Student: A tryptophan on one of the target's helices lies against two phenylalanines of this minibinder. The target is a DUF1048 domain-containing protein from Paenibacillus.

Target sequence: MSINDIIVGKKKWRAHVSRVKALPQDYQIVYKEIQKYLFKVGTVELTDWTGLLSGIIDLFEEGAVLGKGVFEVTGSDVAAFCDDLIKDSNT

Starting binder: SSNMSLEEIIEKLIEILKESNSPGSFFMRNVHLELAEEIREEIRAGTFDLKKDKKLLINLVQMSAPFVSPEQKEKLMELLEIIKEKENQ

Computed backbone of the complex, before any changes:
């Protein structure tokens, strides 16, 4: 791992943390539950979850801007929401 | 011995992840670390349910292997065995 790879990784992480913290609290709670769910079921062939997590944050930011509650974005079955995202990312 | 508490197990995982200069992604290592820190807070608060979340803990440790050194992988394997031996209560 190069020094440049470490610097880029830190910037990506700090940006991720900032985006999540800027979400409304209900979105932040569900995002943490989604991460737990992904670890619980995600032993499959995801080599890097960065794209999946970024996509979730994109959806959450859009929903928050529109004044939606988090379950209006995910639906009432958050596990099903995650399963669909995992299925799409494995293509 | 193999009689580590849940708090001792998660603290060891956090230590391993923090010490890593591994070939794995810095971003993903920090995703793992943030989840491990959340689990630690749940254990301290008495809200972590091993019976419900044993698989989560096992997967967190197993999926940390790409982000740690070969020496630390041995420590992860030791943690995995300890977790697997814990009784579901």
């Amino acid at each position: 791992m190069s020094i440049n790879d470490i610097i880029v990784g830190k910037k990506k992480w700090r940006a991720h943390v900032s985006r999540v913290k800027a979400l409304p609290q209900d979105y932040q709670i569900v995002y943490k539950e989604i991460q737990k769910y992904l670890f619980k079921v995600g032993t499959v062939e995801l080599t890097d979850w960065t794209g999946l997590l970024s996509g979730i944050i994109d959806l959450f930011e859009e929903g928050a801007v529109l004044g939606k509650g988090v379950f209006e974005v995910t639906g009432s079955d958050v596990a099903a929401f995650c399963d669909d995202l995992i299925k799409d990312s494995n293509t | 011995s193999s009689n580590m508490s849940l708090e001792e197990i998660i603290e060891k995982l956090i230590e391993i992840l923090k010490e890593s200069n591994s070939p794995g992604s810095f971003f993903m290592r920090n995703v793992h670390l943030e989840l491990a820190e959340e689990i630690r807070e749940e254990i301290r608060a008495g809200t972590f349910d091993l019976k419900k979340d044993k698989k989560l803990l096992i997967n967190l440790v197993q999926m940390s292997a790409p982000f740690v050194s070969p020496e630390q992988k041995e420590k992860l394997m030791e943690l995995l065995e300890i977790i697997k031996e814990k009784e579901n209560q």

What surrounds that tryptophan?

Tutor: It is target Trp13, and binder helix 2 runs across it toward target Phe39, which helix 3 also touches. All structures and changes in binding here are computed, with no measurement to confirm them. Each variant mutates the template, our best binder so far.

Student: Should we adopt glutamate 42 to aspartate, lysine 55 to leucine and leucine 56 to phenylalanine?

Tutor: No; predicted binding falls sharply, with no reliable placement on the target. Binder Glu42 forms a salt bridge with target Lys36, Lys55 grazes target Lys40, and Leu56 rests against target Lys36 and Phe39. A shorter acid may not reach, or the new ring may crowd its neighbours.

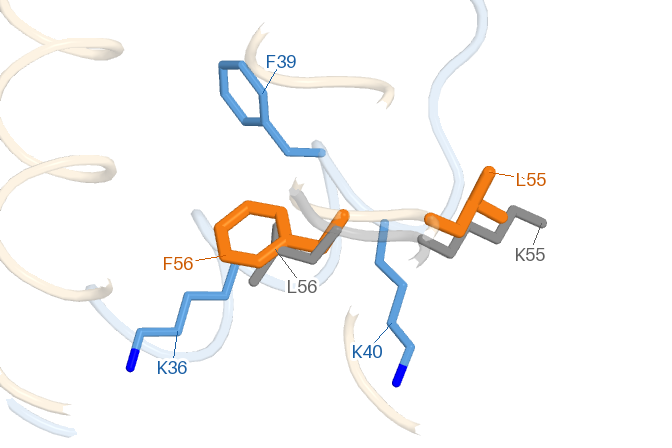
Leucine 56 to phenylalanine and lysine 55 to leucine near target Lys36, Phe39 and Lys40, with old side chains gray, new ones orange and target residues blue. Each close-up shows one of several predicted models, with close polar atoms joined by dashes; the text goes by what most predictions agree on, which may be fewer bonds.

Student: Are phenylalanine 26 to tyrosine and glutamate 34 to aspartate harmful or helpful?

Tutor: Helpful, the predictions say, and this becomes the template. Position 26 still covers target Gly9, Lys10 and Trp13, and position 34 still touches Trp13. These unchanged contacts don't explain the gain.

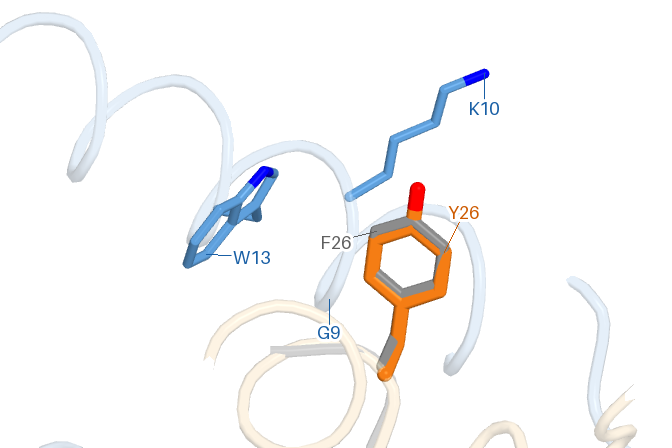
Phenylalanine 26 to tyrosine beside target Gly9, Lys10 and Trp13.

Student: How do phenylalanine 27 to tyrosine, leucine 35 to tryptophan and methionine 63 to phenylalanine compare with the template?

Tutor: The variant probably underperforms it badly, and its placement is uncertain. Binder Phe27 sits among target Lys12, Trp13, His16 and Thr50, while Leu35 and Met63 both touch target Phe39. Enlarging all three may overfill the interface.

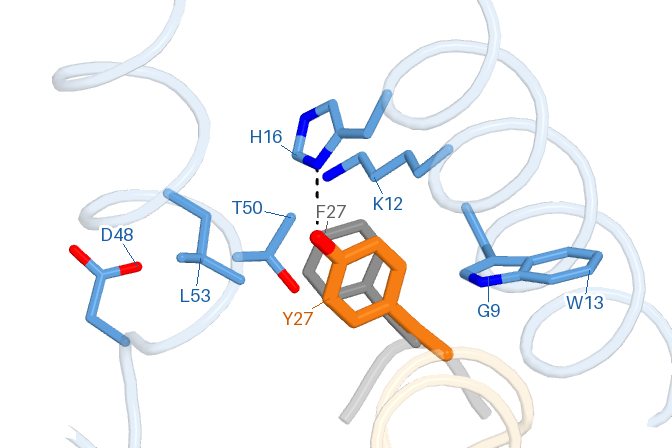
Phenylalanine 27 to tyrosine among target Lys12, Trp13, His16 and Thr50.

Student: Should glutamate 38 to arginine and leucine 56 to methionine go forward?

Tutor: Yes; they seem to boost predicted binding, so both join the template. Glu38 only skirts target Lys32 and Lys36, whereas arginine lies along Lys32 and hydrogen-bonds to its backbone and to target Gln35. Flexible Met56 keeps leucine's contacts and adds target Lys40. Either mutation could be responsible.

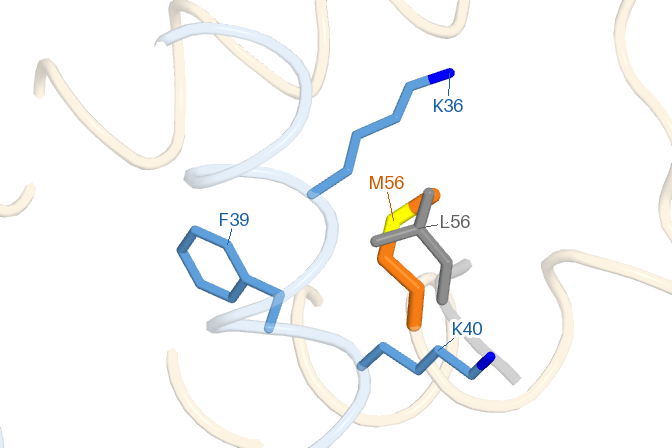
Leucine 56 to methionine beside target Lys36, Phe39 and Lys40.

Student: Do tyrosine 26 to glutamate and glutamate 42 to tyrosine help or harm?

Tutor: They are predicted to harm greatly, leaving no dependable docked structure. One removes the ring beside target Trp13, the other the charge paired with target Lys36. Both losses plausibly matter.

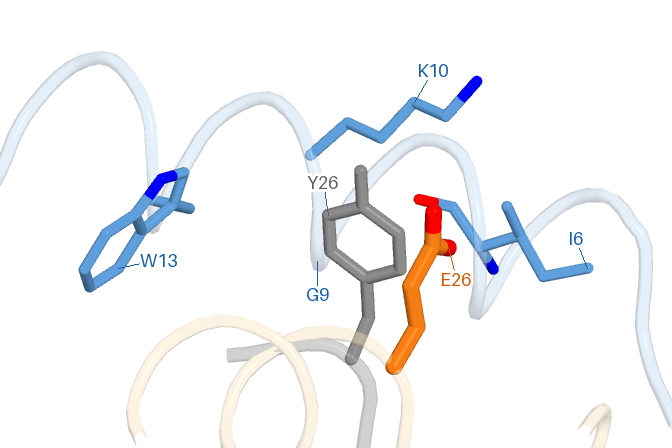
Tyrosine 26 to glutamate, overlaid on the template's pose, near target Gly9, Lys10 and Trp13.

Student: Evaluate methionine 28 to asparagine, asparagine 30 to glutamine and valine 31 to tryptophan.

Tutor: This variant probably outperforms the template, and replaces it. Valine touches target Trp13, Phe39 and Leu53. The much larger tryptophan also reaches target Tyr31, Gln35 and Trp49, with a backbone hydrogen bond to Gln35, so it likely fills spare room. Asn28 keeps methionine's contacts with target Asp48 and Trp49, adding hydrogen bonds to Asp48 and the backbone of Thr47 and Trp49. Position 30 stays against target Trp13.

Nearby, binder His32 gains a hydrogen bond to target Trp49, Asp34 gains one to target Gln35, and Leu35 trades target Lys36 for Gln35. The three mutations share the credit.

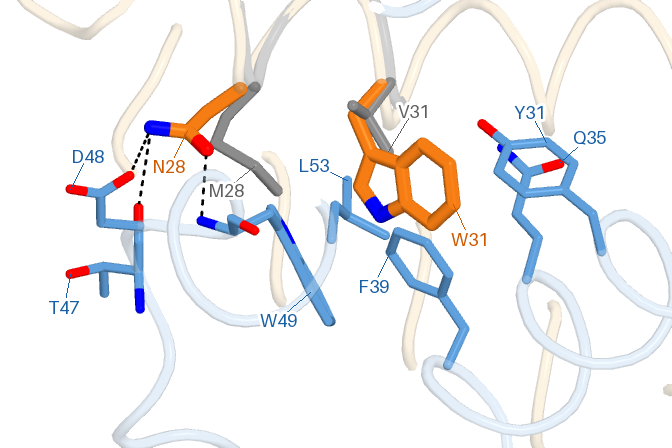
Valine 31 to tryptophan and methionine 28 to asparagine among target Tyr31, Gln35, Phe39, Asp48 and Trp49.

Student: Should we take up histidine 32 to leucine and asparagine 59 to histidine?

Tutor: No; they seem to undermine modelled binding severely. Leu32 still touches target Phe39 but cannot hydrogen-bond to Trp49. His59 bonds to the target backbone at Phe39 and Gly42, where asparagine uses Phe39 and Lys40. Binder Asn28 also loses target Asp48 and its bond to Trp49, suggesting these polar contacts support one another.

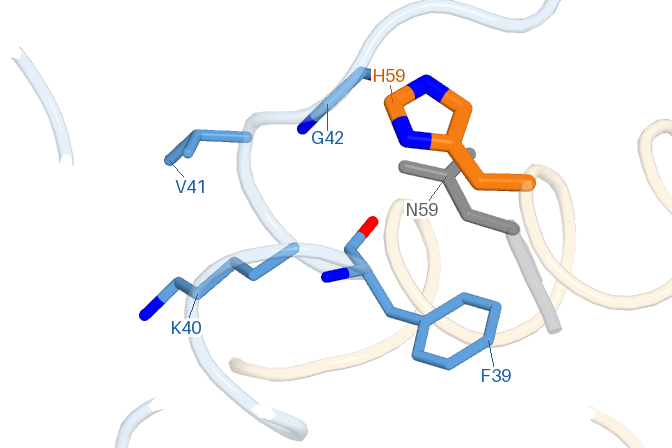
Asparagine 59 to histidine beside target Phe39, Lys40 and Gly42.

Student: Are glycine 24 to arginine and methionine 63 to glutamine helpful or harmful?

Tutor: Very harmful in the prediction, with no trustworthy pose. Gly24, in a loop, only brushes target Met1. Met63 lies against target Phe39, Gly42 and Trp49, a nonpolar patch that may suit an amide poorly.

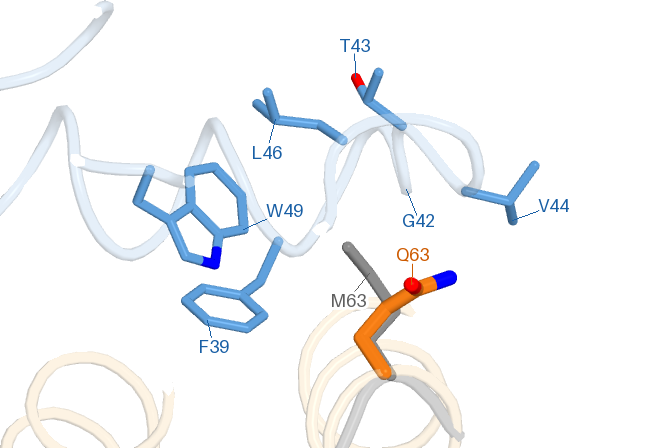
Methionine 63 to glutamine, overlaid on the template's pose, near target Phe39, Gly42 and Trp49.

Student: How do phenylalanine 27 to asparagine and leucine 60 to asparagine compare?

Tutor: They probably fall far short of the template, and the binding position is unresolved. Binder Phe27, by now also touching target Leu53, and Leu60, against target Phe39, both bury nonpolar surface. Small amides would likely leave gaps.

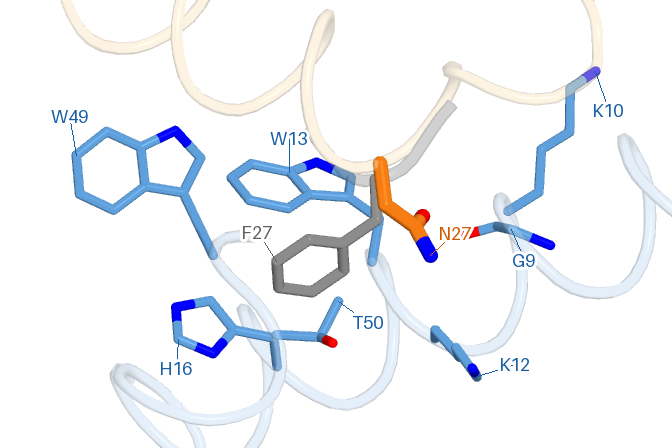
Phenylalanine 27 to asparagine, overlaid on the template's pose, near target Lys12, Trp13 and His16.

Student: Should tyrosine 26 to phenylalanine, methionine 56 to valine and leucine 60 to proline go in?

Tutor: No; expected binding drops steeply, without a credible pose. Phenylalanine already sits against target Trp13 in the starting design, so I suspect the others more. Valine shortens the reach toward target Lys36, Phe39 and Lys40, and proline may disrupt helix 3 where it meets Phe39.

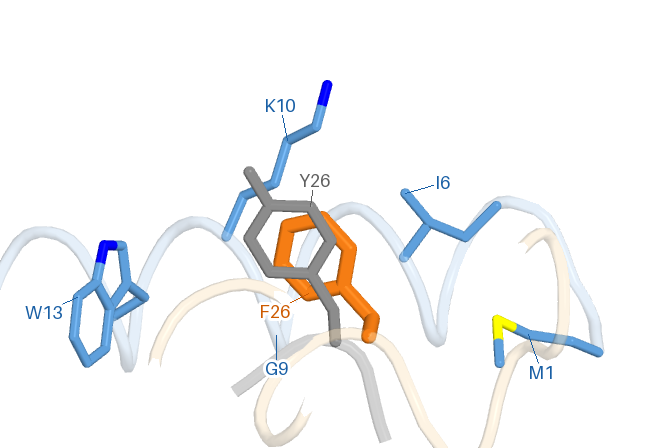
Tyrosine 26 to phenylalanine, overlaid on the template's pose, near target Gly9, Lys10 and Trp13.

Student: Do tyrosine 26 to asparagine, tryptophan 31 to threonine and leucine 35 to tyrosine harm or help?

Tutor: The computed harm is large, and no convincing complex emerges. Two rings that touch target Trp13 give way to small polar groups, while a bulkier residue replaces the leucine against target Gln35 and Phe39. Any of these could spoil the fit.

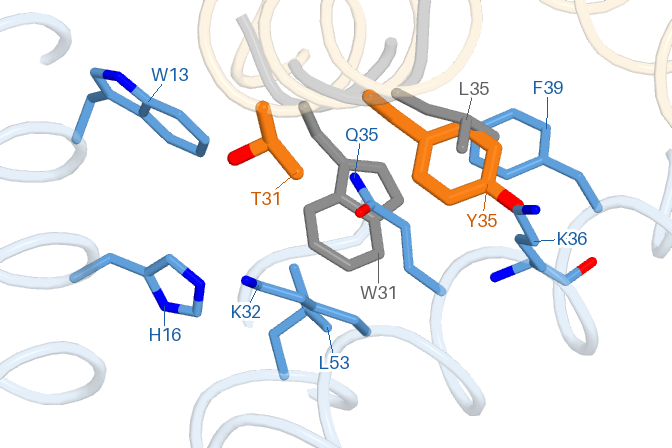
Tryptophan 31 to threonine and leucine 35 to tyrosine, overlaid on the template's pose, near target Trp13, Gln35 and Phe39.

Student: Evaluate serine 25 to proline, phenylalanine 27 to tyrosine and asparagine 28 to phenylalanine.

Tutor: They probably underperform the template by a wide margin. Position 25 grazes target Met1 either way. Tyr27 gains a hydrogen bond to target His16 but loses Thr50 and Leu53. Phe28 touches target Trp49 without any of asparagine's hydrogen bonds. Binder His32 loses its bond to Trp49 too, and Met63 loses target Gly42. One new bond apparently cannot repay all that.

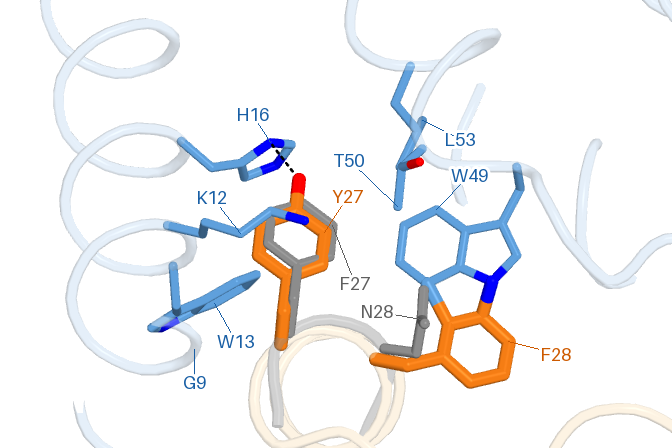
Phenylalanine 27 to tyrosine and asparagine 28 to phenylalanine near target Trp13, His16 and Trp49.

Student: Should we keep phenylalanine 27 to tyrosine when paired with arginine 38 to lysine?

Tutor: No; predicted binding is far weaker. The binder shifts, neither new residue holds a stable contact, and Tyr26 leaves target Trp13. Lysine gives up arginine's hold on target Lys32 and Gln35. Tyr27 has fared badly in each variant so far, hinting that its hydroxyl fits poorly, though it never changes alone.

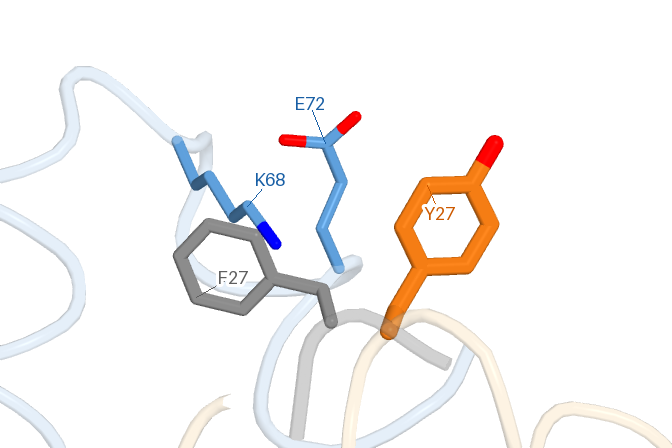
Phenylalanine 27 to tyrosine, with the old binder overlaid on the new pose, near target Lys68 and Glu72.

Student: Are proline 23 to phenylalanine, asparagine 28 to glutamine and arginine 38 to leucine harmful or helpful?

Tutor: Harmful, by prediction, though less drastically. Loop position 23 still just skims target Met1. Gln28 loses asparagine's hydrogen bonds and merely brushes target Leu46 and Trp49, suggesting the amide's reach matters. Leu38 keeps target Lys32 but cannot bond to Gln35, and binder His32 loses its bond to target Trp49.

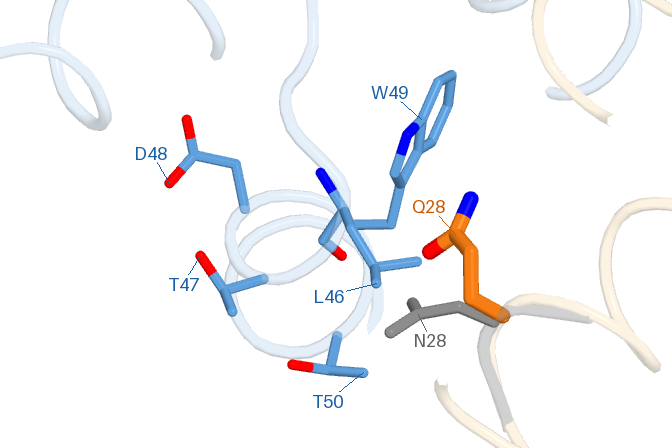
Asparagine 28 to glutamine beside target Leu46, Thr47, Asp48 and Trp49.

Student: How do histidine 32 to glutamate and aspartate 34 to lysine measure up?

Tutor: Probably far below the template, with no well-defined pose. The original residues hydrogen-bond to target Trp49 and Gln35, respectively. Glutamate may bury a charge against target Phe39, and lysine reverses the charge beside Gln35.

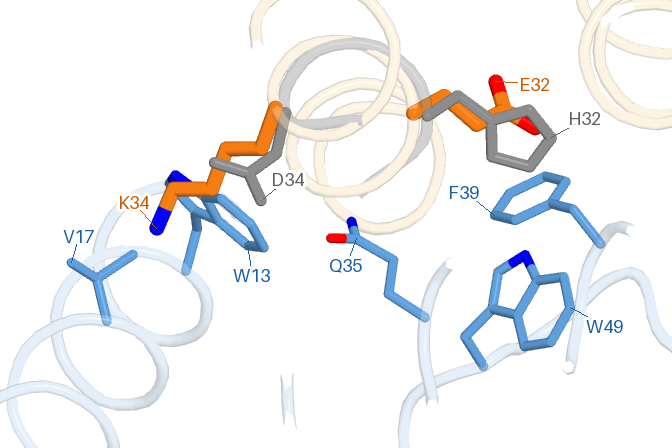
Aspartate 34 to lysine and histidine 32 to glutamate, overlaid on the template's pose, near target Trp13, Gln35, Phe39 and Trp49.

Student: Should aspartate 34 to proline and lysine 55 to asparagine go forward?

Tutor: No; modelled binding suffers heavily, and the docking is unreliable. Lys55 has little contact with target Lys40 to lose. Proline is the likelier cause, since it removes the side chain bonded to target Gln35 and could kink helix 2.

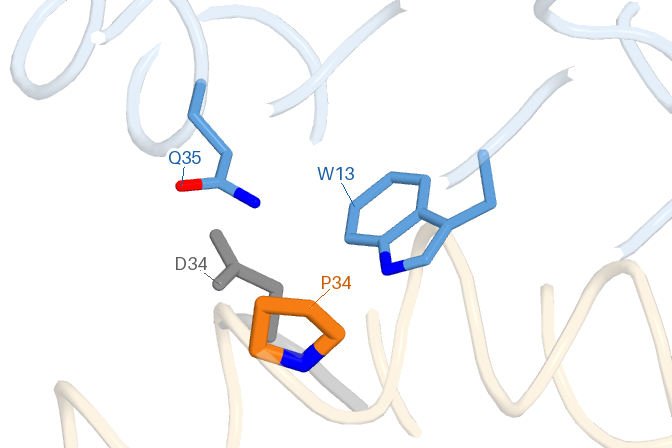
Aspartate 34 to proline, overlaid on the template's pose, near target Trp13 and Gln35.

Student: Do glycine 24 to tyrosine and phenylalanine 67 to leucine help or harm?

Tutor: Neither; they are predicted to be roughly neutral, so the template stays. These loop residues only graze target Met1 and Thr47, respectively, and their replacements make no lasting contact. Little seems at stake there.

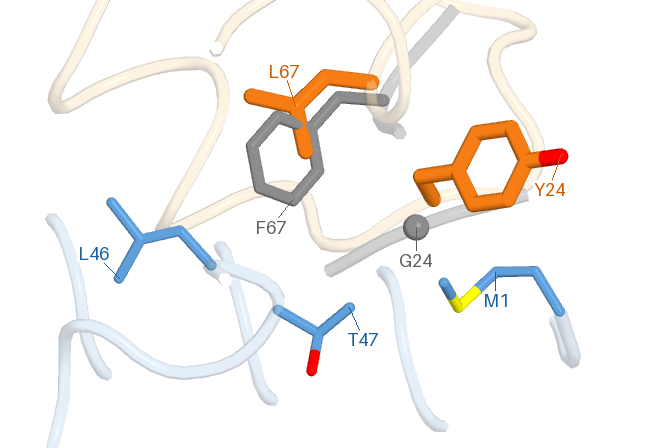
Phenylalanine 67 to leucine and glycine 24 to tyrosine, shown with target Met1, Leu46 and Thr47.

Student: Evaluate tyrosine 26 to phenylalanine, asparagine 28 to methionine and tryptophan 31 to valine.

Tutor: These reversions probably underperform the template. Phe26 loses target Trp13, Met28 lacks asparagine's hydrogen bonds, and Val31 no longer reaches target Tyr31, Gln35 or Trp49. Binder Leu35 regains target Lys36, but Phe27 loses target Leu53, and His32 and Asp34 lose their hydrogen bonds. That supports the three template residues as a group.

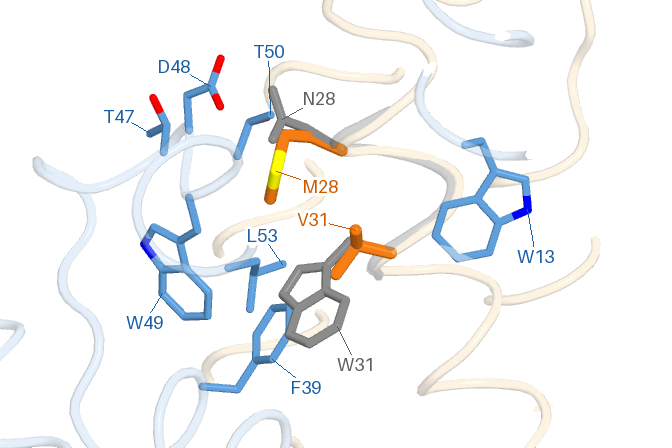
Tryptophan 31 to valine and asparagine 28 to methionine among target Trp13, Phe39, Asp48 and Trp49.

Student: Which design comes out best, and what does this target want?

Tutor: The template carrying Tyr26, Asn28, Gln30, Trp31, Asp34, Arg38 and Met56. It is predicted to bind far better than the start, with a confidently modelled interface.

Final binder: SSNMSLEEIIEKLIEILKESNSPGSYFNRQWHLDLAERIREEIRAGTFDLKKDKKMLINLVQMSAPFVSPEQKEKLMELLEIIKEKENQ

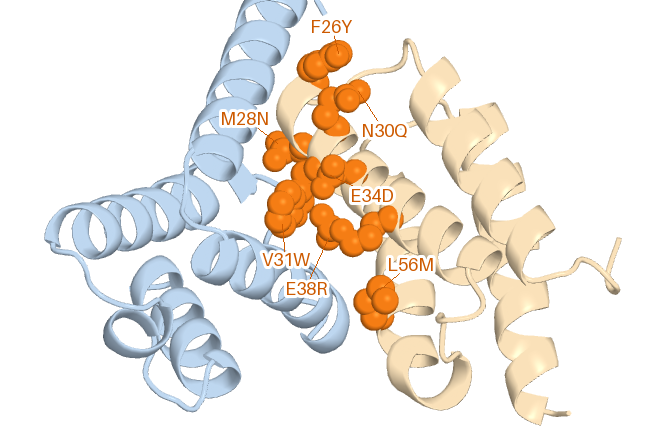
The final complex, with the target pale blue, the binder pale orange and side chains that differ from the start as orange spheres.

Tutor: The predictions favor aromatic rings around target Trp13: tyrosine at binder position 26, phenylalanine at 27, and tryptophan at 31 reaching across to target Phe39 and Trp49. Around Phe39 they favor leucines at 35 and 60 and methionines at 56 and 63.

Polar partners frame this core. Binder Asn28 and His32 engage the target loop leading into Trp49, Asp34 and Arg38 bond to target Gln35, Asn59 holds the target backbone at Phe39 and Lys40, and Glu42 and Asp53 pair with target Lys36.

The predictions disfavor small polar or charged replacements in the core, prolines in the contacting helices, tyrosine at 27, rings at 35 or 63, and losing the hydrogen bonds at 28 and 32. Since the mutations always come in groups, each single-position preference remains an inference.